Side-chain replacements in a nanobody designed against a Tepidibacter DUF1659 domain-containing protein

Target, the DUF1659 domain-containing protein: MAVVKIPKESLIKLTFSLGLDEHGKEILRKKSLSHVKNDATDDNIYYVAKGISGLQQHTLMDVVRQDNSSLSE

Starting nanobody (VHH): QVQLQESGGGLVQAGGSLRLSCAVSGSIDSSYYLGWYRQAPGKQREFVASISSKGGAYYRDSVKGRFTISRDNAKNTVYLQMNSLKPEDTAVYYCNAARYYGGYFDGDDEYWGQGTQVTVSS

Computed backbone of the complex, before any changes:
Amino acid sequence: MAVVKIPKESLIKLTFSLGLDEHGKEILRKKSLSHVKNDATDDNIYYVAKGISGLQQHTLMDVVRQDNSSLSE
Amino acid sequence: QVQLQESGGGLVQAGGSLRLSCAVSGSIDSSYYLGWYRQAPGKQREFVASISSKGGAYYRDSVKGRFTISRDNAKNTVYLQMNSLKPEDTAVYYCNAARYYGGYFDGDDEYWGQGTQVTVSS
């Protein structure tokens, strides 16, 4: 009868700036990283995001971690 | 299935011009912008220009006034006219179709071409 929480893989949403448009406004691009282990630490996730940003030389504007779980009996 | 095919790249002297074309096969709706990115060896891919289905165009600052993006909706083709080319414009140029909404390009709902090489000699 007890409800069980079963963690699922995490989804990471990254926002990058591609630079400024002709009006000085940031050109934004969003990208998801899927299949992230649910036990990955926030520090490791952020370090990976910074690594991706550095290799691509796009400015990292935001990192969002979305954790998911199912609930069942 | 949407496919993008670039053409028109090549070798050109500094100060010269090239016109890139990208043919789009398949169907994309009006929320997709067609655009161009470029990538030089050892560097990240960078935005060059993008154009909406209604003709609104956006440019990276360094190419504004030298490059013109246009699209022919009847031919389902986007063009990049590149004038006053500089050696720093040397890169592989990629055609892109990406959904734009909410103030951003959706990197999870986009299509890319295979690229065409542009080389500007000094």

The site centers on a target strand running from I27 to S32, rich in basic residues. The binder's CDR3 loop pairs with its backbone through F105 and G107, while binder Y104 lies against target L28 and K30, D108 meets target K31 and S32, and E110 forms a salt bridge with target R29. From the binder's framework, Y37 and F47 cover target L18, Q44 rests against target Q56 to H58, and K64 pairs with target E22.

All structures and binding effects described here are computed predictions rather than measurements. Numbering is sequential along each chain and follows no antibody scheme. Each variant carries binder replacements made on the incumbent, the best design so far, and is compared with it.

(1) Y to W at position 58, in CDR2, together with F to Y at position 105, in CDR3, gives much lower predicted affinity. In the incumbent, Y58 only grazes target D21, whereas F105 lies against target I27 and hydrogen-bonds to the backbone of L28 and K30. The variant cannot be placed reliably on the target, and the effects of the larger ring and the added hydroxyl cannot be separated here.

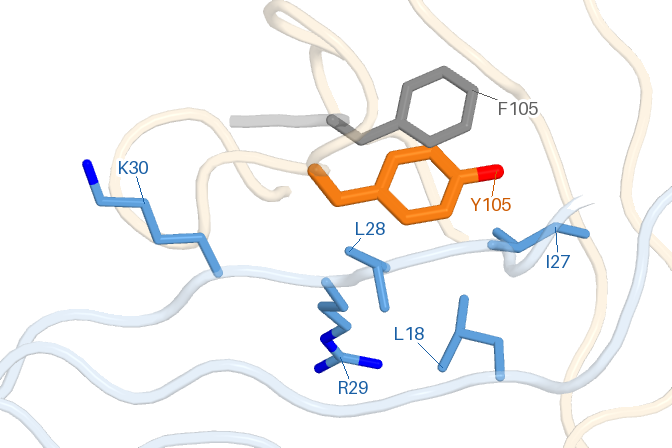
F to Y at position 105 near target L18 and I27 to K30, with the old side chain gray, the new one orange and target residues blue. Here and below, any dashes link polar atoms that lie close in one sampled model; some don't hold up in repeat predictions, and the text doesn't count them.

(2) F to D at position 105 is predicted to diminish binding sharply. No dependable bound structure emerges. Aspartate could in principle keep the backbone pairing, so the likelier problem is a charge where a nonpolar ring covered target I27.

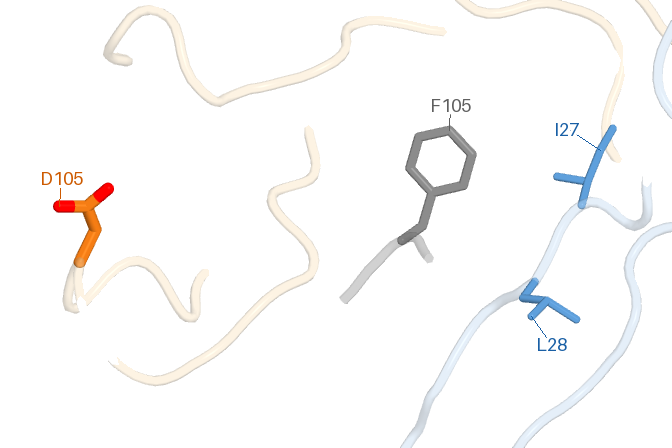
F to D at position 105, overlaid on the incumbent's pose, with target I27 and L28.

(3) With Y to K at position 59, in CDR2, and E to V at position 110, in CDR3, the variant is far inferior by the score. Its placement is uncertain. Binder Y59 makes only glancing contact with target L20 to E22, while E110 supplies a salt bridge to target R29 that valine cannot form. That loss is a plausible cause, although neither replacement is isolated.

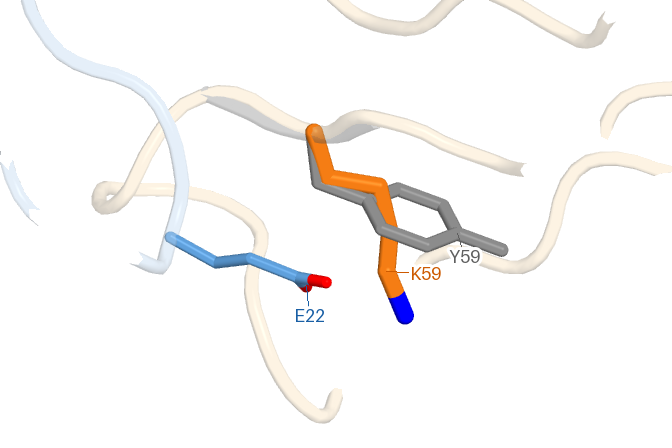
Y to K at position 59, overlaid on the incumbent's pose, with target E22.

(4) Y to D at position 59 plus G to D at position 107 makes the nanobody much less likely to bind, by the model. No convincing complex forms. One aspartate would sit near the acidic target residues D21 and E22, and the other replaces a glycine whose backbone bonds to target K30 and K31. Repulsion at the former or reduced flexibility at the latter may contribute.

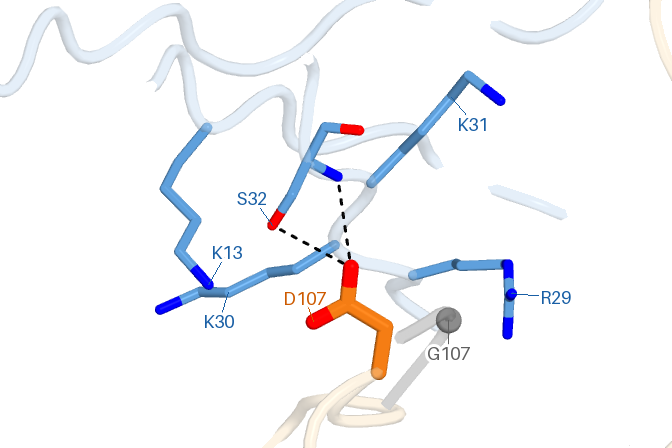
G to D at position 107, with target K13 and R29 to S32.

(5) Y to I at position 58 is predicted to boost binding, and this variant becomes the incumbent. Where tyrosine skimmed target D21, isoleucine makes a hydrophobic contact with target I27. Its neighbors also gain hydrogen bonds to the target backbone: binder Y59 to E22, R60 to L18 and D61 to L20. The smaller side chain may let this whole segment settle closer.

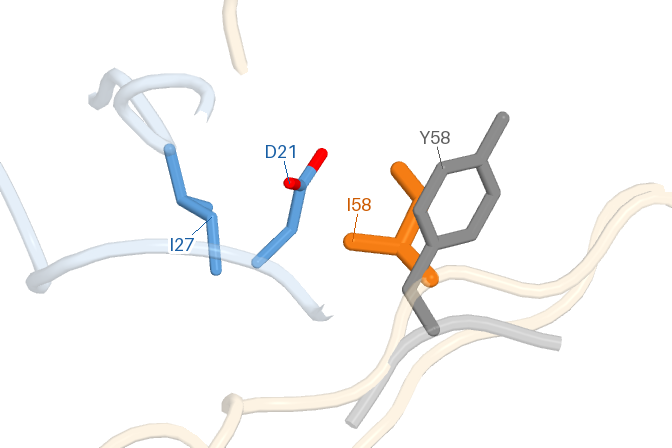
Y to I at position 58, with target D21 and I27.

(6) After G to F at position 107, predicted affinity is far lower. Glycine pairs with the backbone of target K30, but the phenylalanine variant has no trustworthy pose, so the contacts leave the cause open.

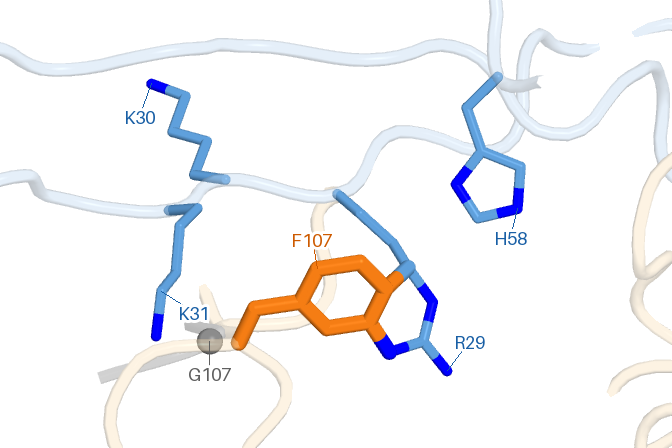
G to F at position 107, with target R29, K30, K31 and H58.

(7) Y to W at position 59 leaves predicted affinity about the same, and the incumbent stays. Tryptophan keeps the backbone hydrogen bond with target E22 and adds packing against it. Extra aromatic surface apparently offers little beside this charged loop residue.

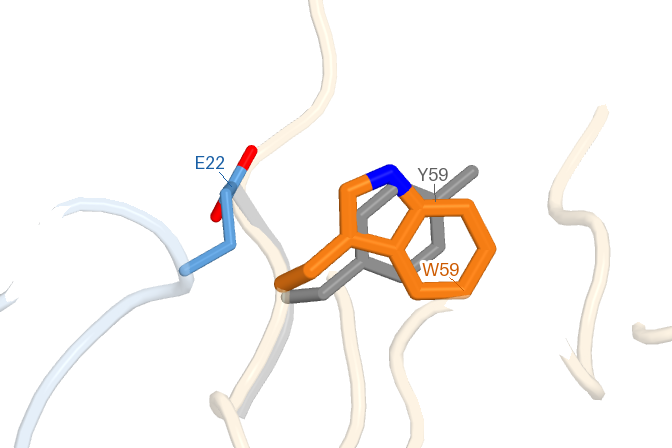
Y to W at position 59, with target E22.

(8) Combining Y to Q at position 59 with Y to I at position 104 is predicted to diminish binding greatly. In the incumbent, Y59 bonds to target E22 through its backbone and Y104 rests on target L28 and K30. The variant has no reliable placement. Isoleucine branches close to the backbone and might distort CDR3, but the glutamine could also be responsible.

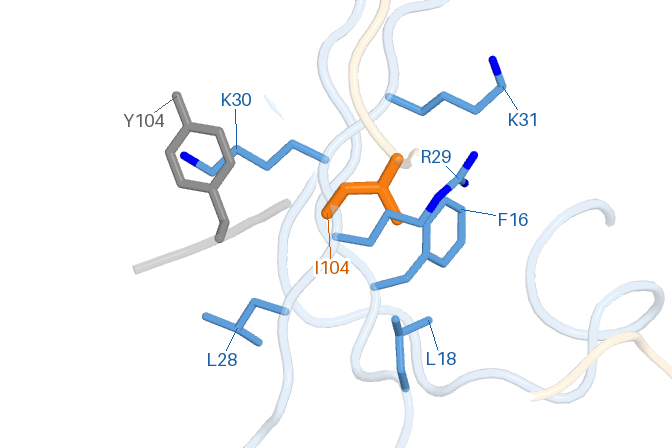
Y to I at position 104, overlaid on the incumbent's pose, with target F16, L18 and L28 to K31.

(9) E to W at position 110 is far inferior by the score. The replacement removes the acidic partner of target R29, and no credible complex is predicted. This suggests that the salt bridge matters, as suspected in variant 3, though the bulk of tryptophan may add to the penalty.

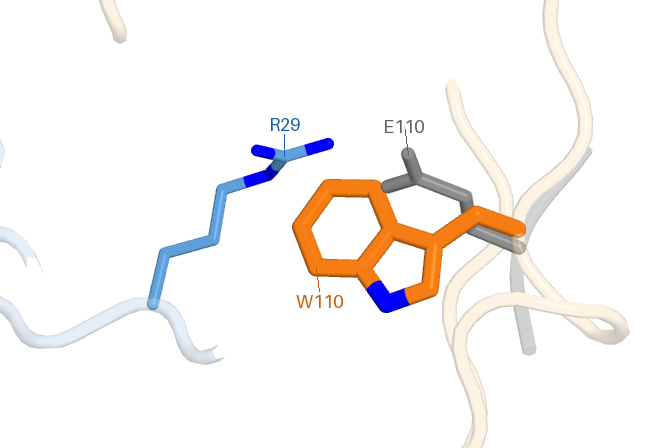
E to W at position 110, overlaid on the incumbent's pose, with target R29.

(10) With Y to K at position 59 and G to W at position 107, predicted affinity is higher, and both replacements are carried forward. K59 retains the backbone bond to target E22 and adds packing and a salt bridge there. W107 stays paired with target K30 while reaching F16, R29, K31, I52 and Q56, a surface spanning strands and helix. Binder D108 trades its packing and a hydrogen bond at target S32 for a salt bridge with K31. Charge pairing and burial of the indole ring are both plausible gains, but their shares are unknown. Given variant 6, an aromatic ring at 107 is not sufficient by itself.

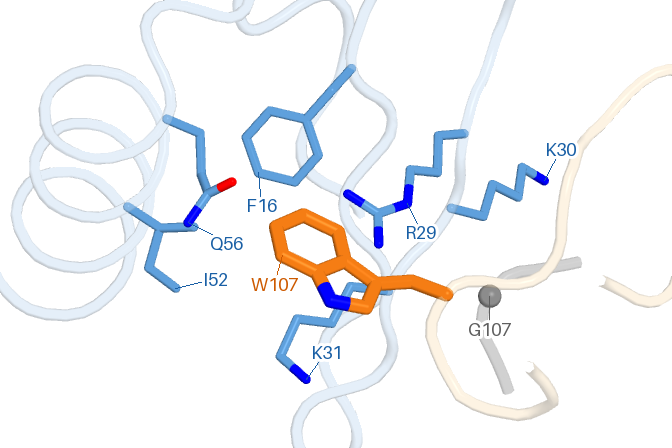
G to W at position 107, with target F16, R29 to K31, I52 and Q56.

(11) Y to F at position 104 is roughly equivalent by the score and is not adopted. The ring still lies on target L28 and K30 but no longer meets T15, suggesting that the hydroxyl and that contact contribute little.

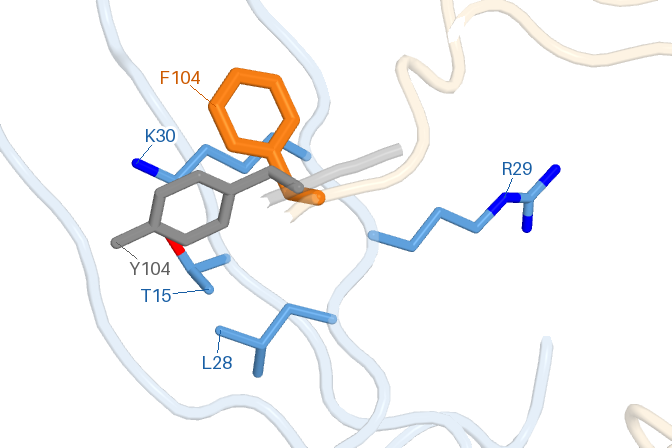
Y to F at position 104, with target T15 and L28 to K30.

(12) D to S at position 108 makes binding much less likely, by the model. Aspartate forms a salt bridge with target K31 and a hydrogen bond to the S32 backbone, whereas serine holds no consistent contact. Binder W107 also loses target I52. New contacts from binder Y37 to target R29 and from W107 to target K30 apparently cannot replace the acidic anchor.

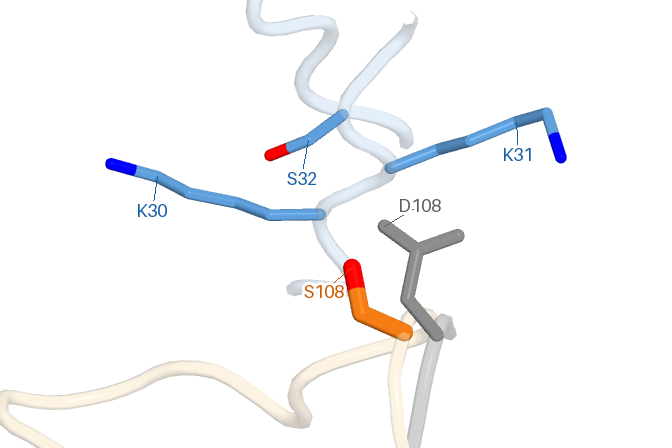
D to S at position 108, with target K30, K31 and S32.

(13) K to M at position 59 and E to W at position 110 together give far lower predicted affinity. Neither new side chain can keep its predecessor's salt bridge, to target E22 and R29 respectively, and the bound arrangement is unresolved. Variant 9 suggests that the replacement at 110 could suffice to explain this.

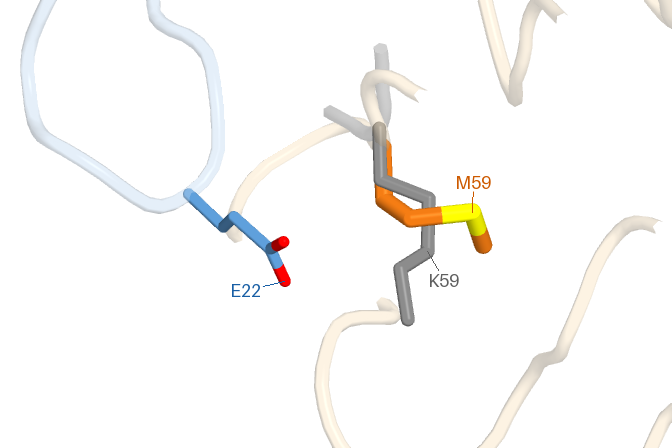
K to M at position 59, overlaid on the incumbent's pose, with target E22.

(14) F to Y at position 105, now on its own, is predicted to diminish binding markedly. Tyrosine keeps the packing on target I27 and R29 and the backbone bonds with L28 and K30, so the contacts do not explain the result. One possibility is that a hydroxyl is costly to bury here.

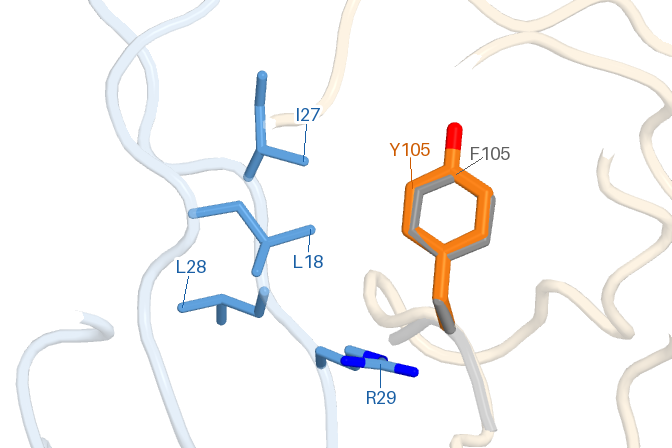
F to Y at position 105, with target L18 and I27 to R29.

(15) The variant with Y to V at position 104 is greatly inferior by the score. Valine keeps target L28 and K30 and exchanges T15 for R29. Binder D106 and D108 gain contacts with target K30 and S32 respectively, but W107 again loses target I52. A β-branched residue may shift the loop enough to unseat the tryptophan, an idea compatible with the isoleucine of variant 8.

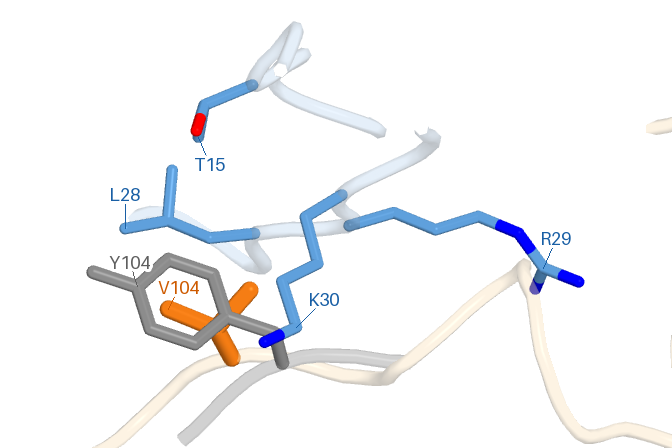
Y to V at position 104, with target T15 and L28 to K30.

(16) For Y to A at position 104 with F to I at position 105, predicted affinity is much lower. A104 still touches target L28 and K30, though not T15. I105 preserves the backbone pairing and the contact with target R29 but no longer reaches I27. The missing hydrophobic contact is a candidate cause, although this pair alone cannot establish it.

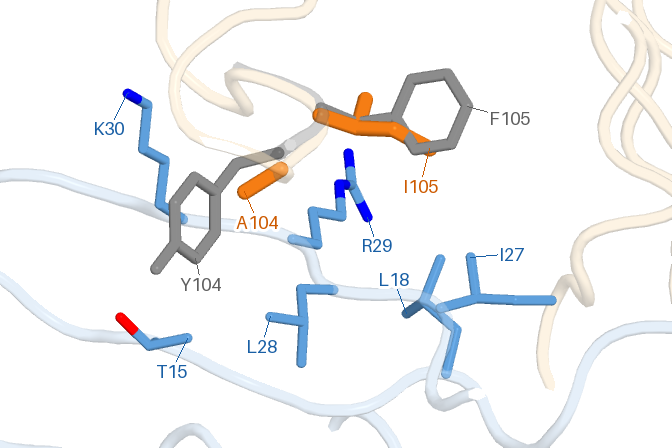
Y to A at position 104 and F to I at position 105, with target T15, L18 and I27 to K30.

(17) K to N at position 59 with Y to Q at position 104 leaves the nanobody about as likely to bind, by the model, and the incumbent is retained. Asparagine offers target E22 a hydrogen bond in place of the salt bridge. Glutamine stays against target L28 and K30, and binder Y101 and D106 gain contacts with that lysine. The replacements may each be neutral, or their effects may cancel.

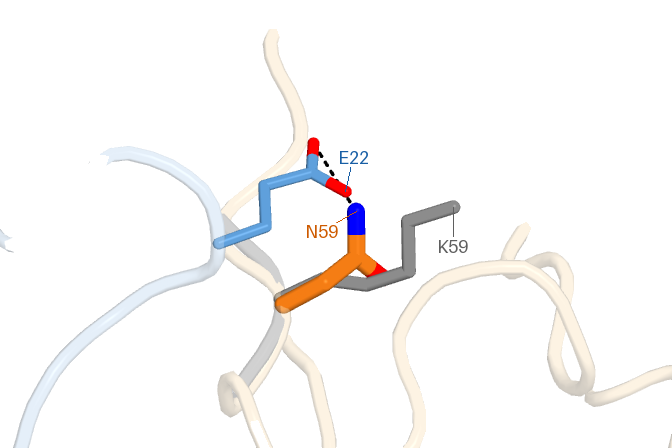
K to N at position 59, with target E22.

(18) I to R at position 58 is inferior by the score. Arginine keeps contact with target I27 and adds a salt bridge to D21 and a hydrogen bond to the E26 backbone. However, binder K59 loses its salt bridge with target E22, despite gaining a backbone hydrogen bond there, and D61 loses its packing on target L20. The new polar contacts seem to come at the expense of neighboring ones.

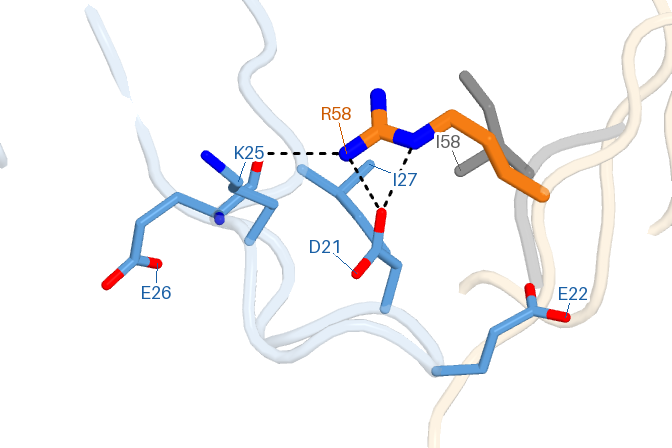
I to R at position 58, with target D21, E22 and K25 to I27.

(19) Y to A at position 104, made alone, is predicted to boost binding and yields a new incumbent. Alanine gives up target T15 but keeps L28 and K30, while binder Y101 gains packing and a backbone hydrogen bond with target K30. Removing the ring plausibly lets the loop close around that lysine. The result also points to the isoleucine at 105 as the liability in variant 16.

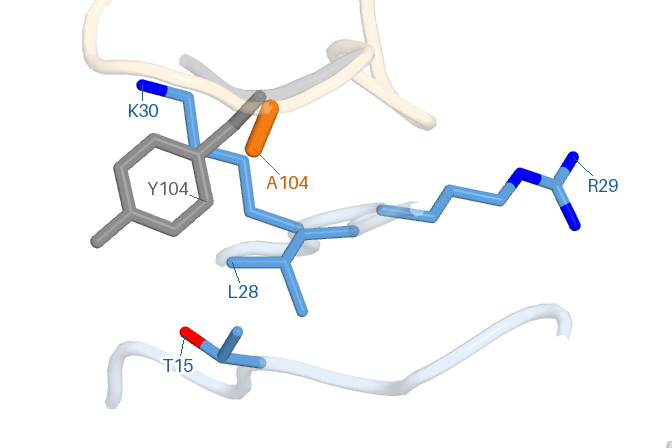
Y to A at position 104, with target T15 and L28 to K30.

Variant 19 is the best design overall, with a confidently modelled interface and predicted affinity far above that of the start. It carries Y to I at position 58, Y to K at position 59, Y to A at position 104 and G to W at position 107.

Final nanobody: QVQLQESGGGLVQAGGSLRLSCAVSGSIDSSYYLGWYRQAPGKQREFVASISSKGGAIKRDSVKGRFTISRDNAKNTVYLQMNSLKPEDTAVYYCNAARYYGGAFDWDDEYWGQGTQVTVSS

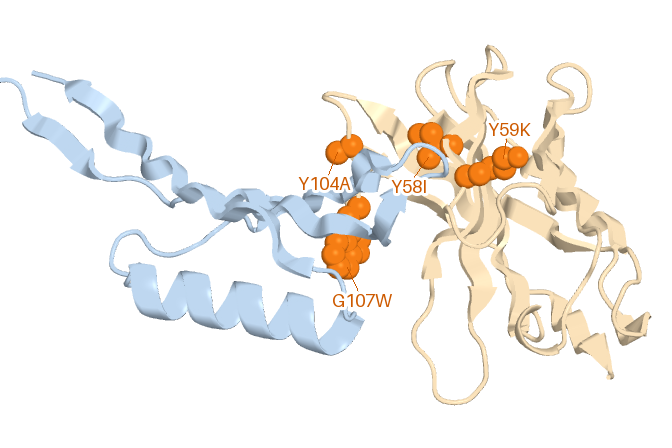
The final complex, with the target pale blue, the binder pale orange and side chains that differ from the start as orange spheres.

The predictions favor a binder whose CDR3 pairs with the target backbone at L28 and K30 through positions 105 and 107. Phenylalanine is preferred at 105, against target I27 and R29, and alanine is the best residue tried at 104. Tryptophan at 107, favored in combination with lysine at 59, reaches target F16 and I52. Acidic side chains at 108 and 110 complement target K31 and R29.

In CDR2, the predictions favor isoleucine at 58 against target I27, with binder residues 59 to 61 hydrogen-bonded to the target backbone and framework Y37 and F47 covering target L18. Position 59 appears more permissive, with lysine providing a partner for target E22. The replacements to avoid, by the model, are β-branched residues at 104, tyrosine, aspartate or isoleucine at 105, phenylalanine alone at 107, arginine at 58, and those that remove the acid at 108 or 110.